Mutating a minibinder against a DUF4442 domain-containing protein

The target is a DUF4442 domain-containing protein: MNPSFGKFQRIITNPILFKFFILQRLSAAFWAGLNIQHFDDKTCVVRVKKSWFNQNPFNSMYFAVEAMAAEMSCGMLAFSQVYERKPAISMLVEKIEASFLKKASGIILFTCEDGEAIQNTIEAAIQSGEGTKMICKSTATNQEGIIVAEFLLTWSFKVKSKS

The starting minibinder is: SNYDNLTPAEKAEEARLARRADAILDEIEEAGEPDFAKMKELVRVLKEWGKYSEEAAQFMKLFKKHLKALQ

The predicted pose of the binder on its target:
């Protein structure tokens, strides 16, 4: 477990501190209207409402915003384990695979429950000094609880040699 | 820093301004189209909040830069 996990959790679960954090580091996500609905060491839920910034020509959520929110749902779990951590750890999405099953309209929740697996994969990179990778799943659900999209994201982690 | 030594009254005002900034940002996101008047109001609230929080002052500066780029 990252010693700074609690500090990071306090930042991203505070709505206005989160918005400042992403304006600084992920400005596309700020304007696309990404919000944190839930965050702990195991689960991250990203909330996005279809908006004038994130709509496509067919009045649904632009698929790139869906991919962004899916990436954030697992990326925040990963970043919580590298935030202010020594040694410094790089993280990278190597692959995104998506299935778009229904129109994304209204409020969509992007849920990743892979926090424990992500933590274990990052700890393995620290302990071995070798790069590690794993596949995260992010599931997008509408307000009726219907799955509208599914994402598989291949994440890689490596200790930075210059840290 | 001066932010670390806030009086109880200043801490209460800081918390109030933080909540107001959050509410205005929610209104901007809920709008059906760009609401530049609300974005300008957010700049004003962040500026006032910045008197009590260095992070809020930095947020104001960065948000104002983005607002200018959108207009």
């Amino acid at each position: 477990m990252n010693p700074s996990f609690g500090k990071f959790q306090r930042i991203i679960t505070n709505p206005i501190l989160f918005k400042f954090f992403i304006l600084q580091r992920l400005s596309a996500a700020f304007w696309a209207g990404l919000n944190i609905q839930h965050f702990d060491d195991k689960t991250c839920v990203v909330r996005v409402k279809k908006s004038w910034f994130n709509q496509n020509p067919f009045n649904s959520m632009y698929f790139a915003v869906e991919a962004m929110a899916a990436e954030m749902s697992c990326g925040m779990l990963a970043f919580s384990q590298v935030y202010e951590r020594k040694p410094a750890i790089s993280m990278l999405v190597e692959k995104i695979e998506a299935s778009f099953l229904k129109k994304a309209s209204g409020i969509i929740l992007f849920t990743c429950e892979d926090g424990e697996a992500i933590q274990n994969t990052i700890e393995a990179a620290i302990q071995s000094g070798e790069g590690t990778k794993m596949i995260c799943k992010s599931t997008a659900t509408n307000q009726e609880g219907i799955i509208v999209a599914e994402f598989l994201l291949t994440w890689s982690f490596k200790v930075k040699s210059k840290s | 820093s001066n932010y670390d030594n806030l009086t109880p009254a200043e801490k209460a005002e800081e918390a109030r301004l933080a909540r107001r900034a959050d509410a205005i940002l929610d209104e901007i996101e809920e709008a059906g189209e760009p609401d530049f008047a609300k974005m300008k109001e957010l700049v004003r609230v962040l500026k006032e909040w910045g008197k009590y929080s260095e992070e809020a002052a930095q947020f104001m500066k960065l948000f104002k830069k983005h607002l200018k780029a959108l207009q």

All structures and outcomes here are computed predictions, and none has been checked by experiment.

Were the binder to take on A18I and W49Y, the predicted result would be a large loss of binding. Binder W49 in helix 2 rests against target I16, while A18 in helix 1 has no stable contact. The variant cannot be placed reliably on the target, and the two mutations cannot be judged separately. The start remains the running best.

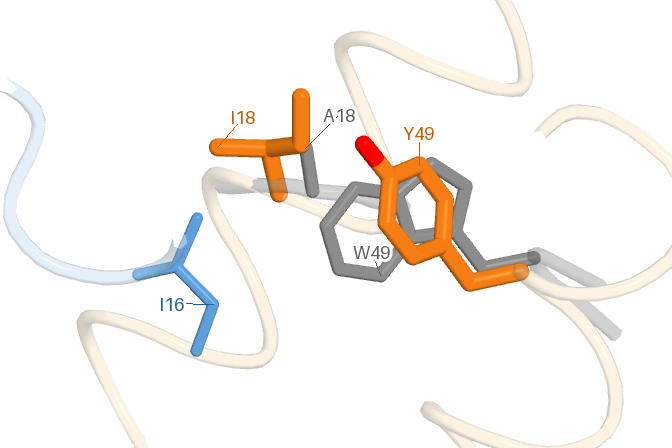
W49Y and A18I overlaid on the earlier pose with target I16, showing old side chains in gray, new ones in orange and target residues in blue. Each close-up shows one of several predicted models, with close polar atoms joined by dashes; the text goes by what most predictions agree on, which may be fewer bonds.

There is reason to expect that P34F makes binding weaker. The proline sits in the loop after the binder's first helix and lies against target W52. With phenylalanine the binding mode becomes uncertain, perhaps because a bulky, rigid ring fits poorly beside that tryptophan.

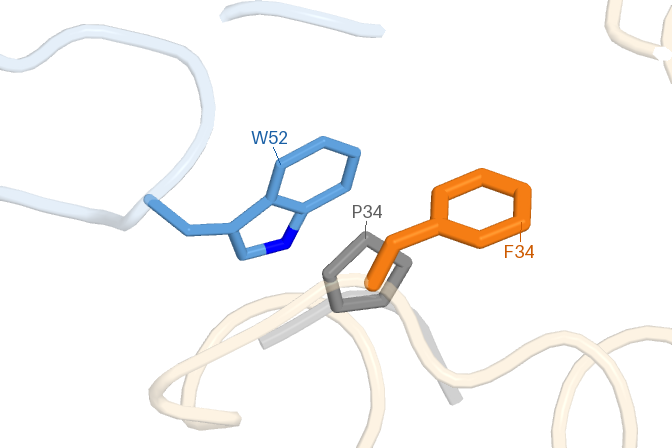
P34F beside target W52.

With A18L, A31Q and F59D in place, predicted binding falls sharply. Binder F59 in helix 3 nestles among target I16, K19, F20, L23 and F30, whereas loop residue A31 only grazes target W52 and A18 has no regular partner. Putting a carboxylate into that greasy patch is the likeliest problem, but the mutations come together and give no dependable bound structure.

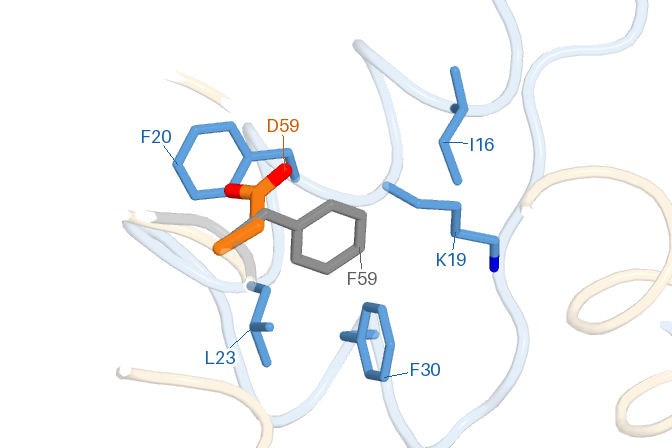
F59D overlaid on the earlier pose, with target I16, K19, F20, L23 and F30.

In the D26N, E29Q and G32E variant, the modelled interaction with the target is greatly strengthened. In helix 1, N26 gains a hydrogen bond to target K19. Q29 trades the glutamate's salt bridge with K19 for a hydrogen bond to the target's F30 backbone, keeping its contacts with G33 and N35. In the binder's loop, E32 forms a salt bridge with target K50, where glycine only brushed W52.

Binder D22 and E30 also pick up salt bridges with target K19 and R47 respectively, although E30 loses its bridge to K49. The gain plausibly comes from this rearranged polar network as a whole. All three mutations go forward in the new running best.

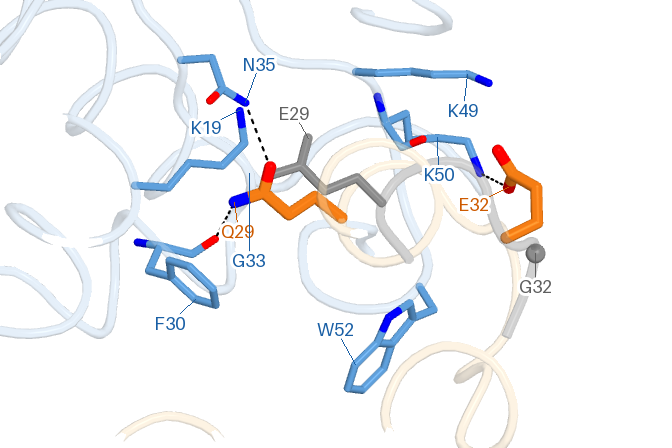
E29Q and G32E among target K19, F30, G33, N35, K49, K50 and W52.

The F59L variant shows much reduced predicted binding. Leucine is still hydrophobic, but of the patch the phenylalanine covers it reaches only target F20. The salt bridge from binder D22 to target K19 also goes. This single change suggests that the position needs the breadth of the ring as well as its greasiness.

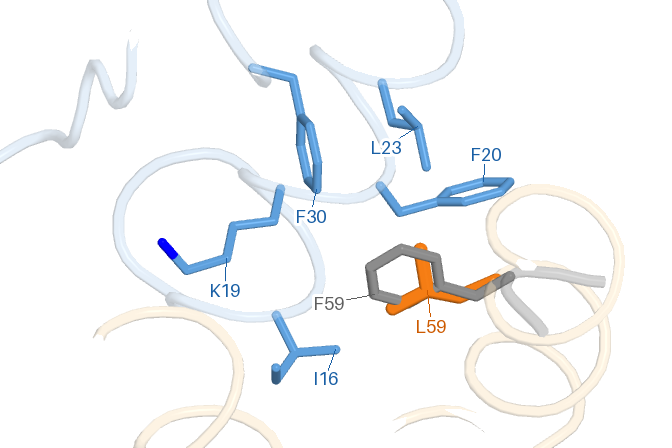
F59L against target I16, K19, F20, L23 and F30.

Were the binder to take on I28L, the expected result would be a large loss of binding. This helix 1 residue only skims target W31 and W52, and leucine still skims W52, while binder D22 loses touch with target P15. Such small contact changes do not explain the size of the drop.

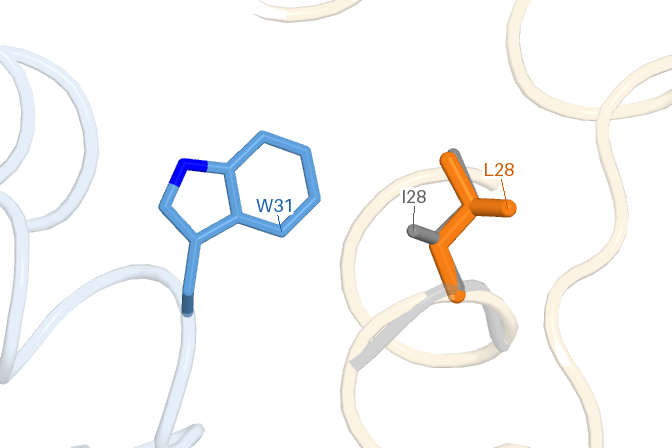
I28L near target W31.

There is reason to expect that E30Y with H66W makes binding far weaker. Binder E30, at the end of helix 1, pairs with target R47 and leans on K49. Binder H66 in helix 3 touches target L23 and W31 and hydrogen bonds to the latter. No convincing complex emerges for the variant, and either the lost charge or the added bulk could be responsible.

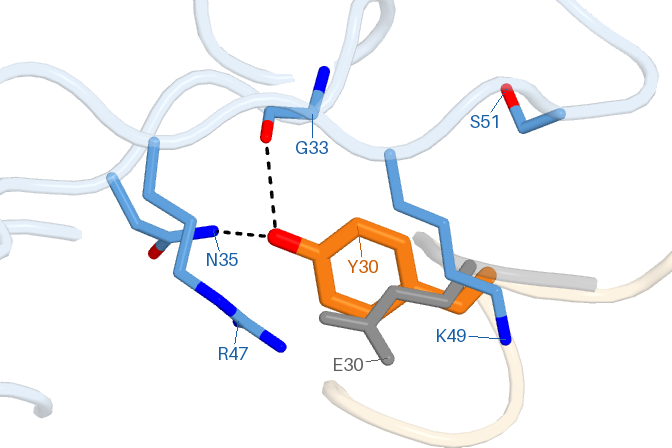
E30Y with target G33, N35, R47, K49 and S51.

With A12K, A23E and H66Q in place, computed binding falls steeply. The two helix 1 positions make no lasting target contact before or after. Q66 hydrogen bonds to target S27 and W31 but gives up the packing against L23, and binder F59 slips off target I16 and K19. The extra hydrogen bond may not repay the lost packing, though the helix 1 mutations could matter indirectly.

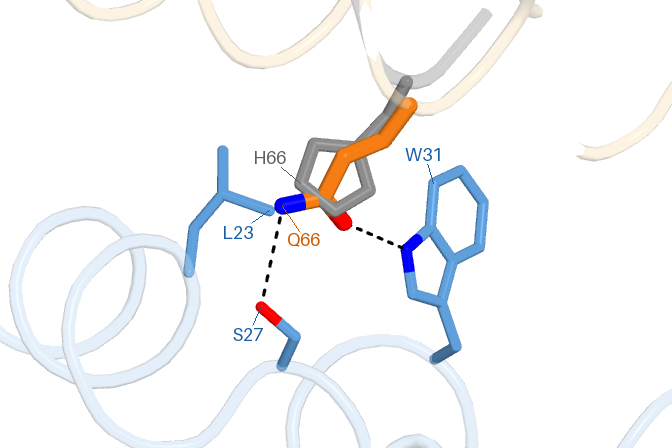
H66Q with target L23, S27 and W31.

In the E30L and P34V variant, the predicted interaction is greatly weakened. Leucine cannot reproduce the glutamate's salt bridge with target R47, and valine replaces the proline lying against target W52. The variant's placement is too uncertain to read new contacts from, so either mutation may be at fault.

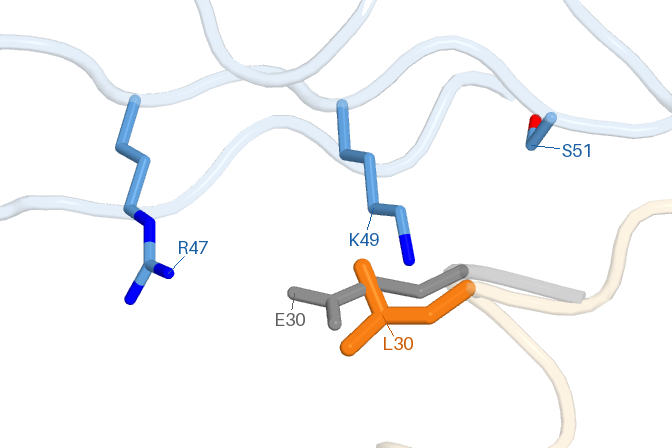
E30L with target R47, K49 and S51.

The E30D and W49M variant shows improved predicted binding. The shorter D30 keeps the salt bridge with target R47 and adds a backbone hydrogen bond to target K49, while binder M49 covers target I16 as the tryptophan did. Binder E32 now also pairs with target K49, and binder Q29 and E55 reach target K19 and L17 respectively. A shorter acid may let the target's basic loop sit closer, but neither mutation is tested alone. Both join the running best.

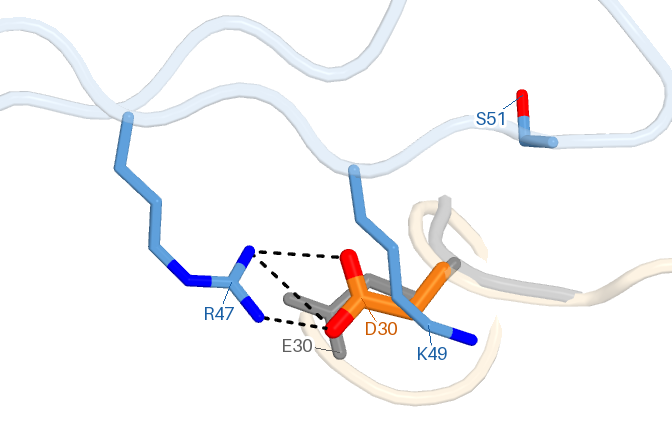
E30D with target R47, K49 and S51.

Were the binder to take on M39I, the predicted result would be a severe loss of binding. Binder M39 reaches from helix 2 to target W31, and isoleucine makes no consistent contact. Polar links from binder Q29, D30 and E32 to target K19 and K49 disappear too. A shorter, beta-branched side chain seems unable to span the gap.

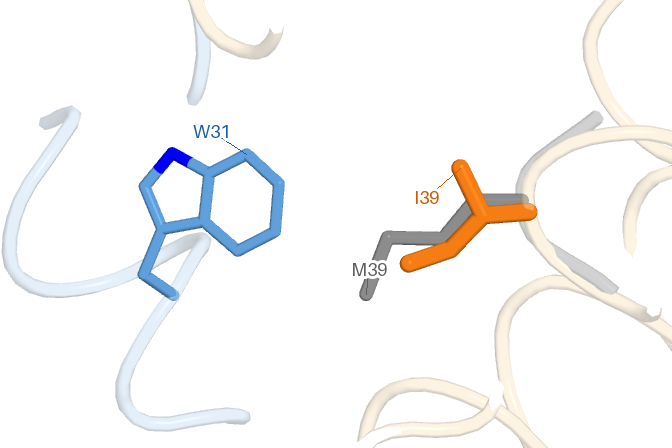
M39I near target W31.

There is reason to expect that L25F with Q29Y makes binding much weaker. In helix 1, F25 keeps the leucine's contacts with target K19 and F30 and adds I16. Y29 still bonds to the target's F30 backbone, but lacks the glutamine's hydrogen bonds to K19 and N35. Nearby polar links to target K19, R47 and the W52 backbone also break, so the larger rings may be nudging this stretch out of position.

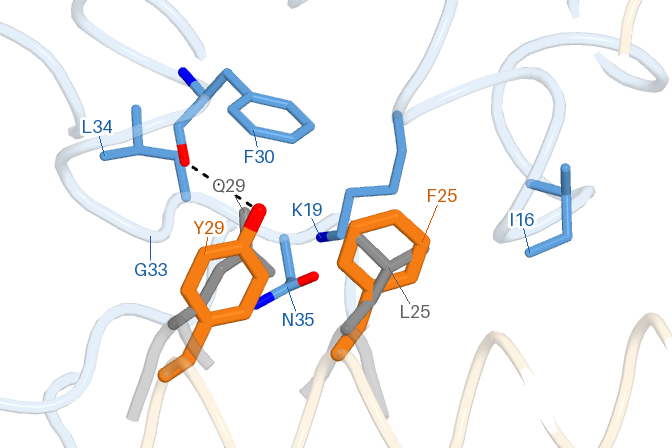
Q29Y and L25F with target I16, K19, F30, G33, L34 and N35.

With P34M in place, predicted binding stays about level. Methionine lies against target W52 as proline does, although binder D30 and E32 lose their polar links to target K49. Proline is apparently not essential, and a flexible chain may adapt where phenylalanine could not. The running best keeps P34.

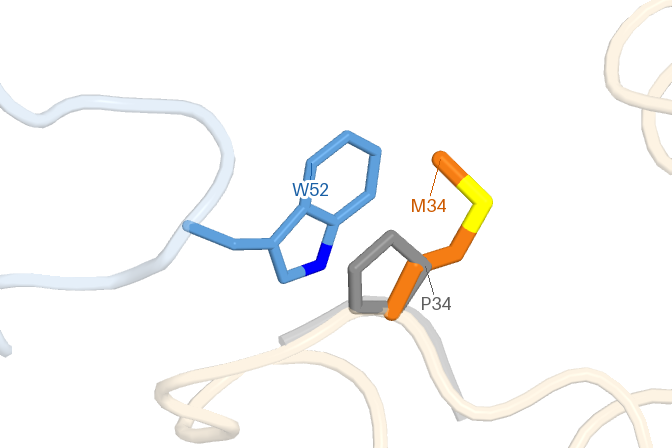
P34M beside target W52.

In the D22R and I28V variant, the modelled interaction is greatly weakened. In helix 1, R22 touches target P15 just as the aspartate does, and V28 grazes target W52 but no longer W31. Binder N26, Q29 and D30 each lose hydrogen bonding to the target. A positive charge near target K19 could be unfavorable, but I28 has already proved sensitive on its own.

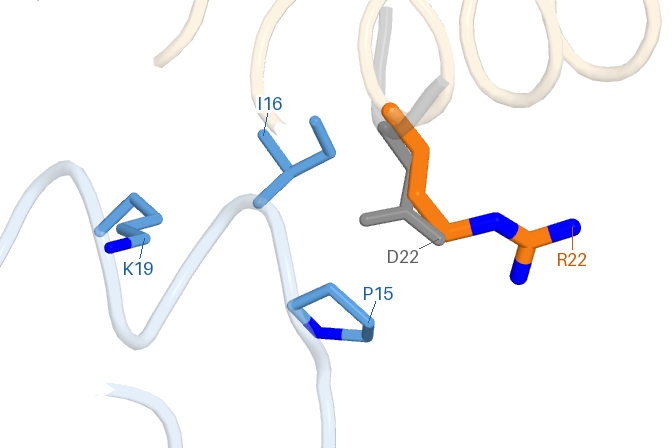
D22R with target P15, I16 and K19.

The L25F variant shows reduced predicted binding. The ring again adds target I16 to its contacts with K19 and F30, but binder Q29 loses its bond to target K19 and binder E55 leaves target L17. Touching more of the target need not mean fitting better. The drop is smaller than with L25F and Q29Y together, which suggests that the tyrosine does harm of its own.

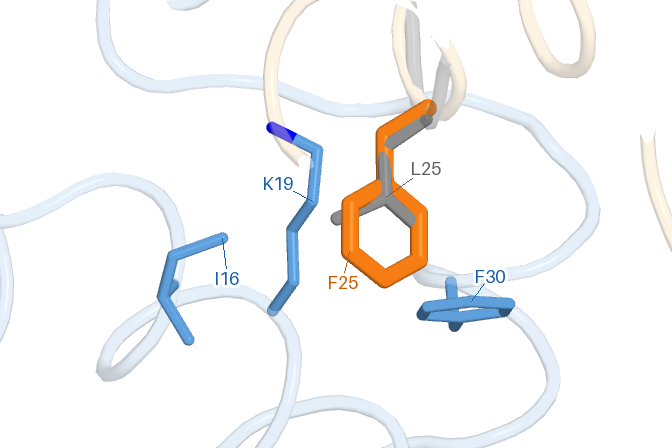
L25F with target I16, K19 and F30.

Were the binder to take on L25I, the predicted result would be an improvement in binding. Isoleucine meets the same target residues as leucine, K19 and F30. The contacts lost with L25F are lost here too, as is that between binder F59 and target F30, so the contacts do not account for the gain. A better local shape match is one possibility. I25 is carried into the running best.

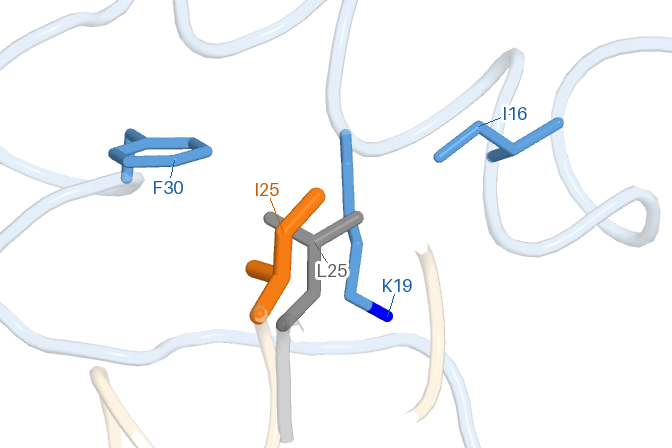
L25I with target I16, K19 and F30.

There is reason to expect that D30E, E48R and H66Q together make binding weaker. Binder E30 holds on to target R47 but lacks the backbone hydrogen bond to K49, and binder E32 loses its bridge to that lysine. R48 in helix 2 has no settled contact, like the glutamate before it. Q66 again exchanges target L23 for a bond to S27. Either interface mutation could contribute to the loss.

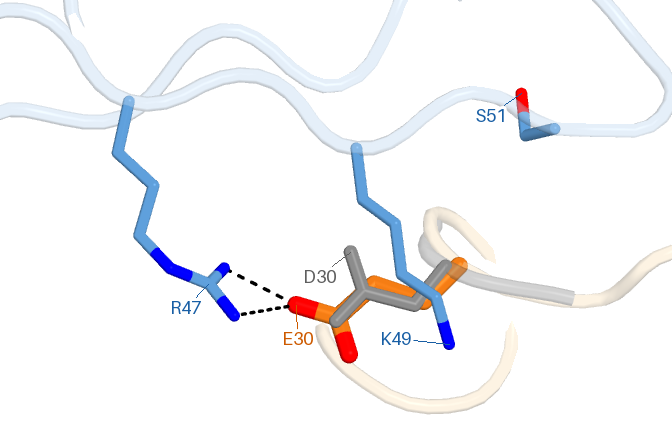
D30E with target R47, K49 and S51.

With I25L and F59R in place, expected binding falls a long way. Binder R59 retains only target F20, leaving I16, K19 and L23, and new contacts from binder L25 and L46 to F20 apparently do not compensate. Undoing L25I should cost something, but a charged group in the hydrophobic patch is probably the larger problem.

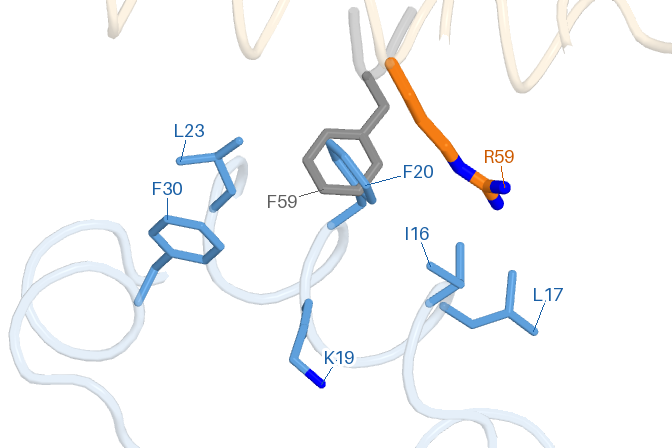
F59R with target I16, L17, K19, F20, L23 and F30.

In the M39V and H66K variant, the computed interaction is greatly weakened. Both original residues contact target W31, and neither replacement does. V39 has no stable partner, echoing M39I, and K66 only hydrogen bonds to target S27. Binder L67 moves onto W31, but that seems a poor substitute for the lost packing and hydrogen bond.

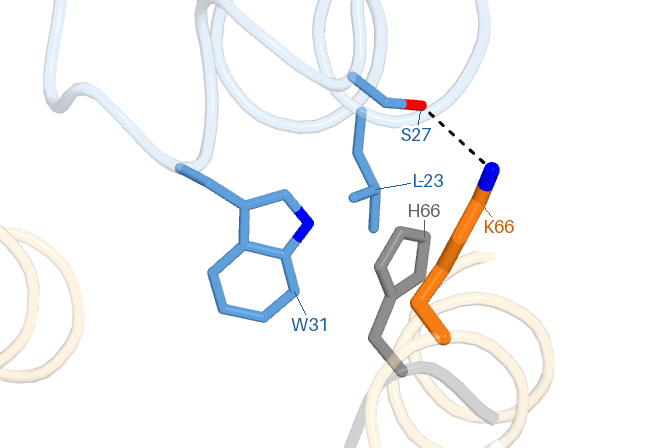
H66K with target L23, S27 and W31.

The overall best carries L25I, D26N, E29Q, E30D, G32E and W49M. It is predicted to bind far better than the start, with a confidently modelled interface.

Its sequence is: SNYDNLTPAEKAEEARLARRADAIINEIQDAEEPDFAKMKELVRVLKEMGKYSEEAAQFMKLFKKHLKALQ

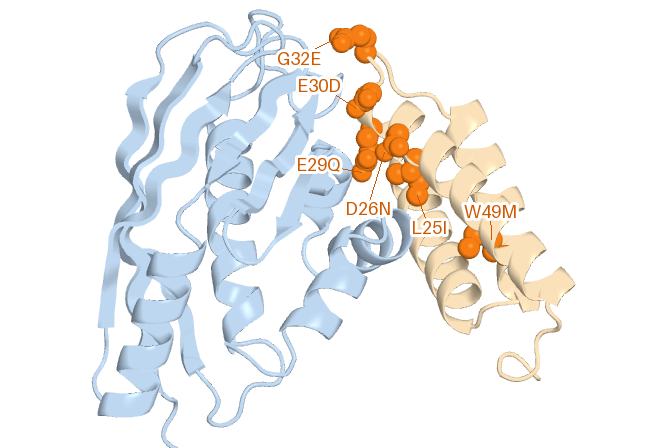
The whole final complex, with the target in pale blue, the binder in pale orange and side chains that differ from the start as orange spheres.

For this target, the predictions favor a hydrophobic face with a well-fitted polar edge. Binder F59 covers the patch around target I16, K19, F20 and L23, and every variant with a smaller or charged residue there fares much worse. Target W31 is best served by a long methionine at binder position 39 and a histidine at 66, though H66 is only ever changed alongside other residues. Binder L62, F63 and L70 complete this face but are never varied.

At the polar edge, the predictions favor neutral amides at binder positions 26 and 29, which bond to target K19, N35 and the F30 backbone. They also favor acids at binder positions 22, 30 and 32, facing target K19, R47, K49 and K50, with aspartate at 30. These preferences, like that for methionine at binder position 49, rest on combined mutations.

Shape matters even among similar side chains, with isoleucine predicted to beat leucine at binder positions 25 and 28, while 34 accepts proline or methionine. The changes to avoid are aromatic rings at 25 and 34, and probably at 29, short branched residues at 39, and anything that gives up the coverage of F59.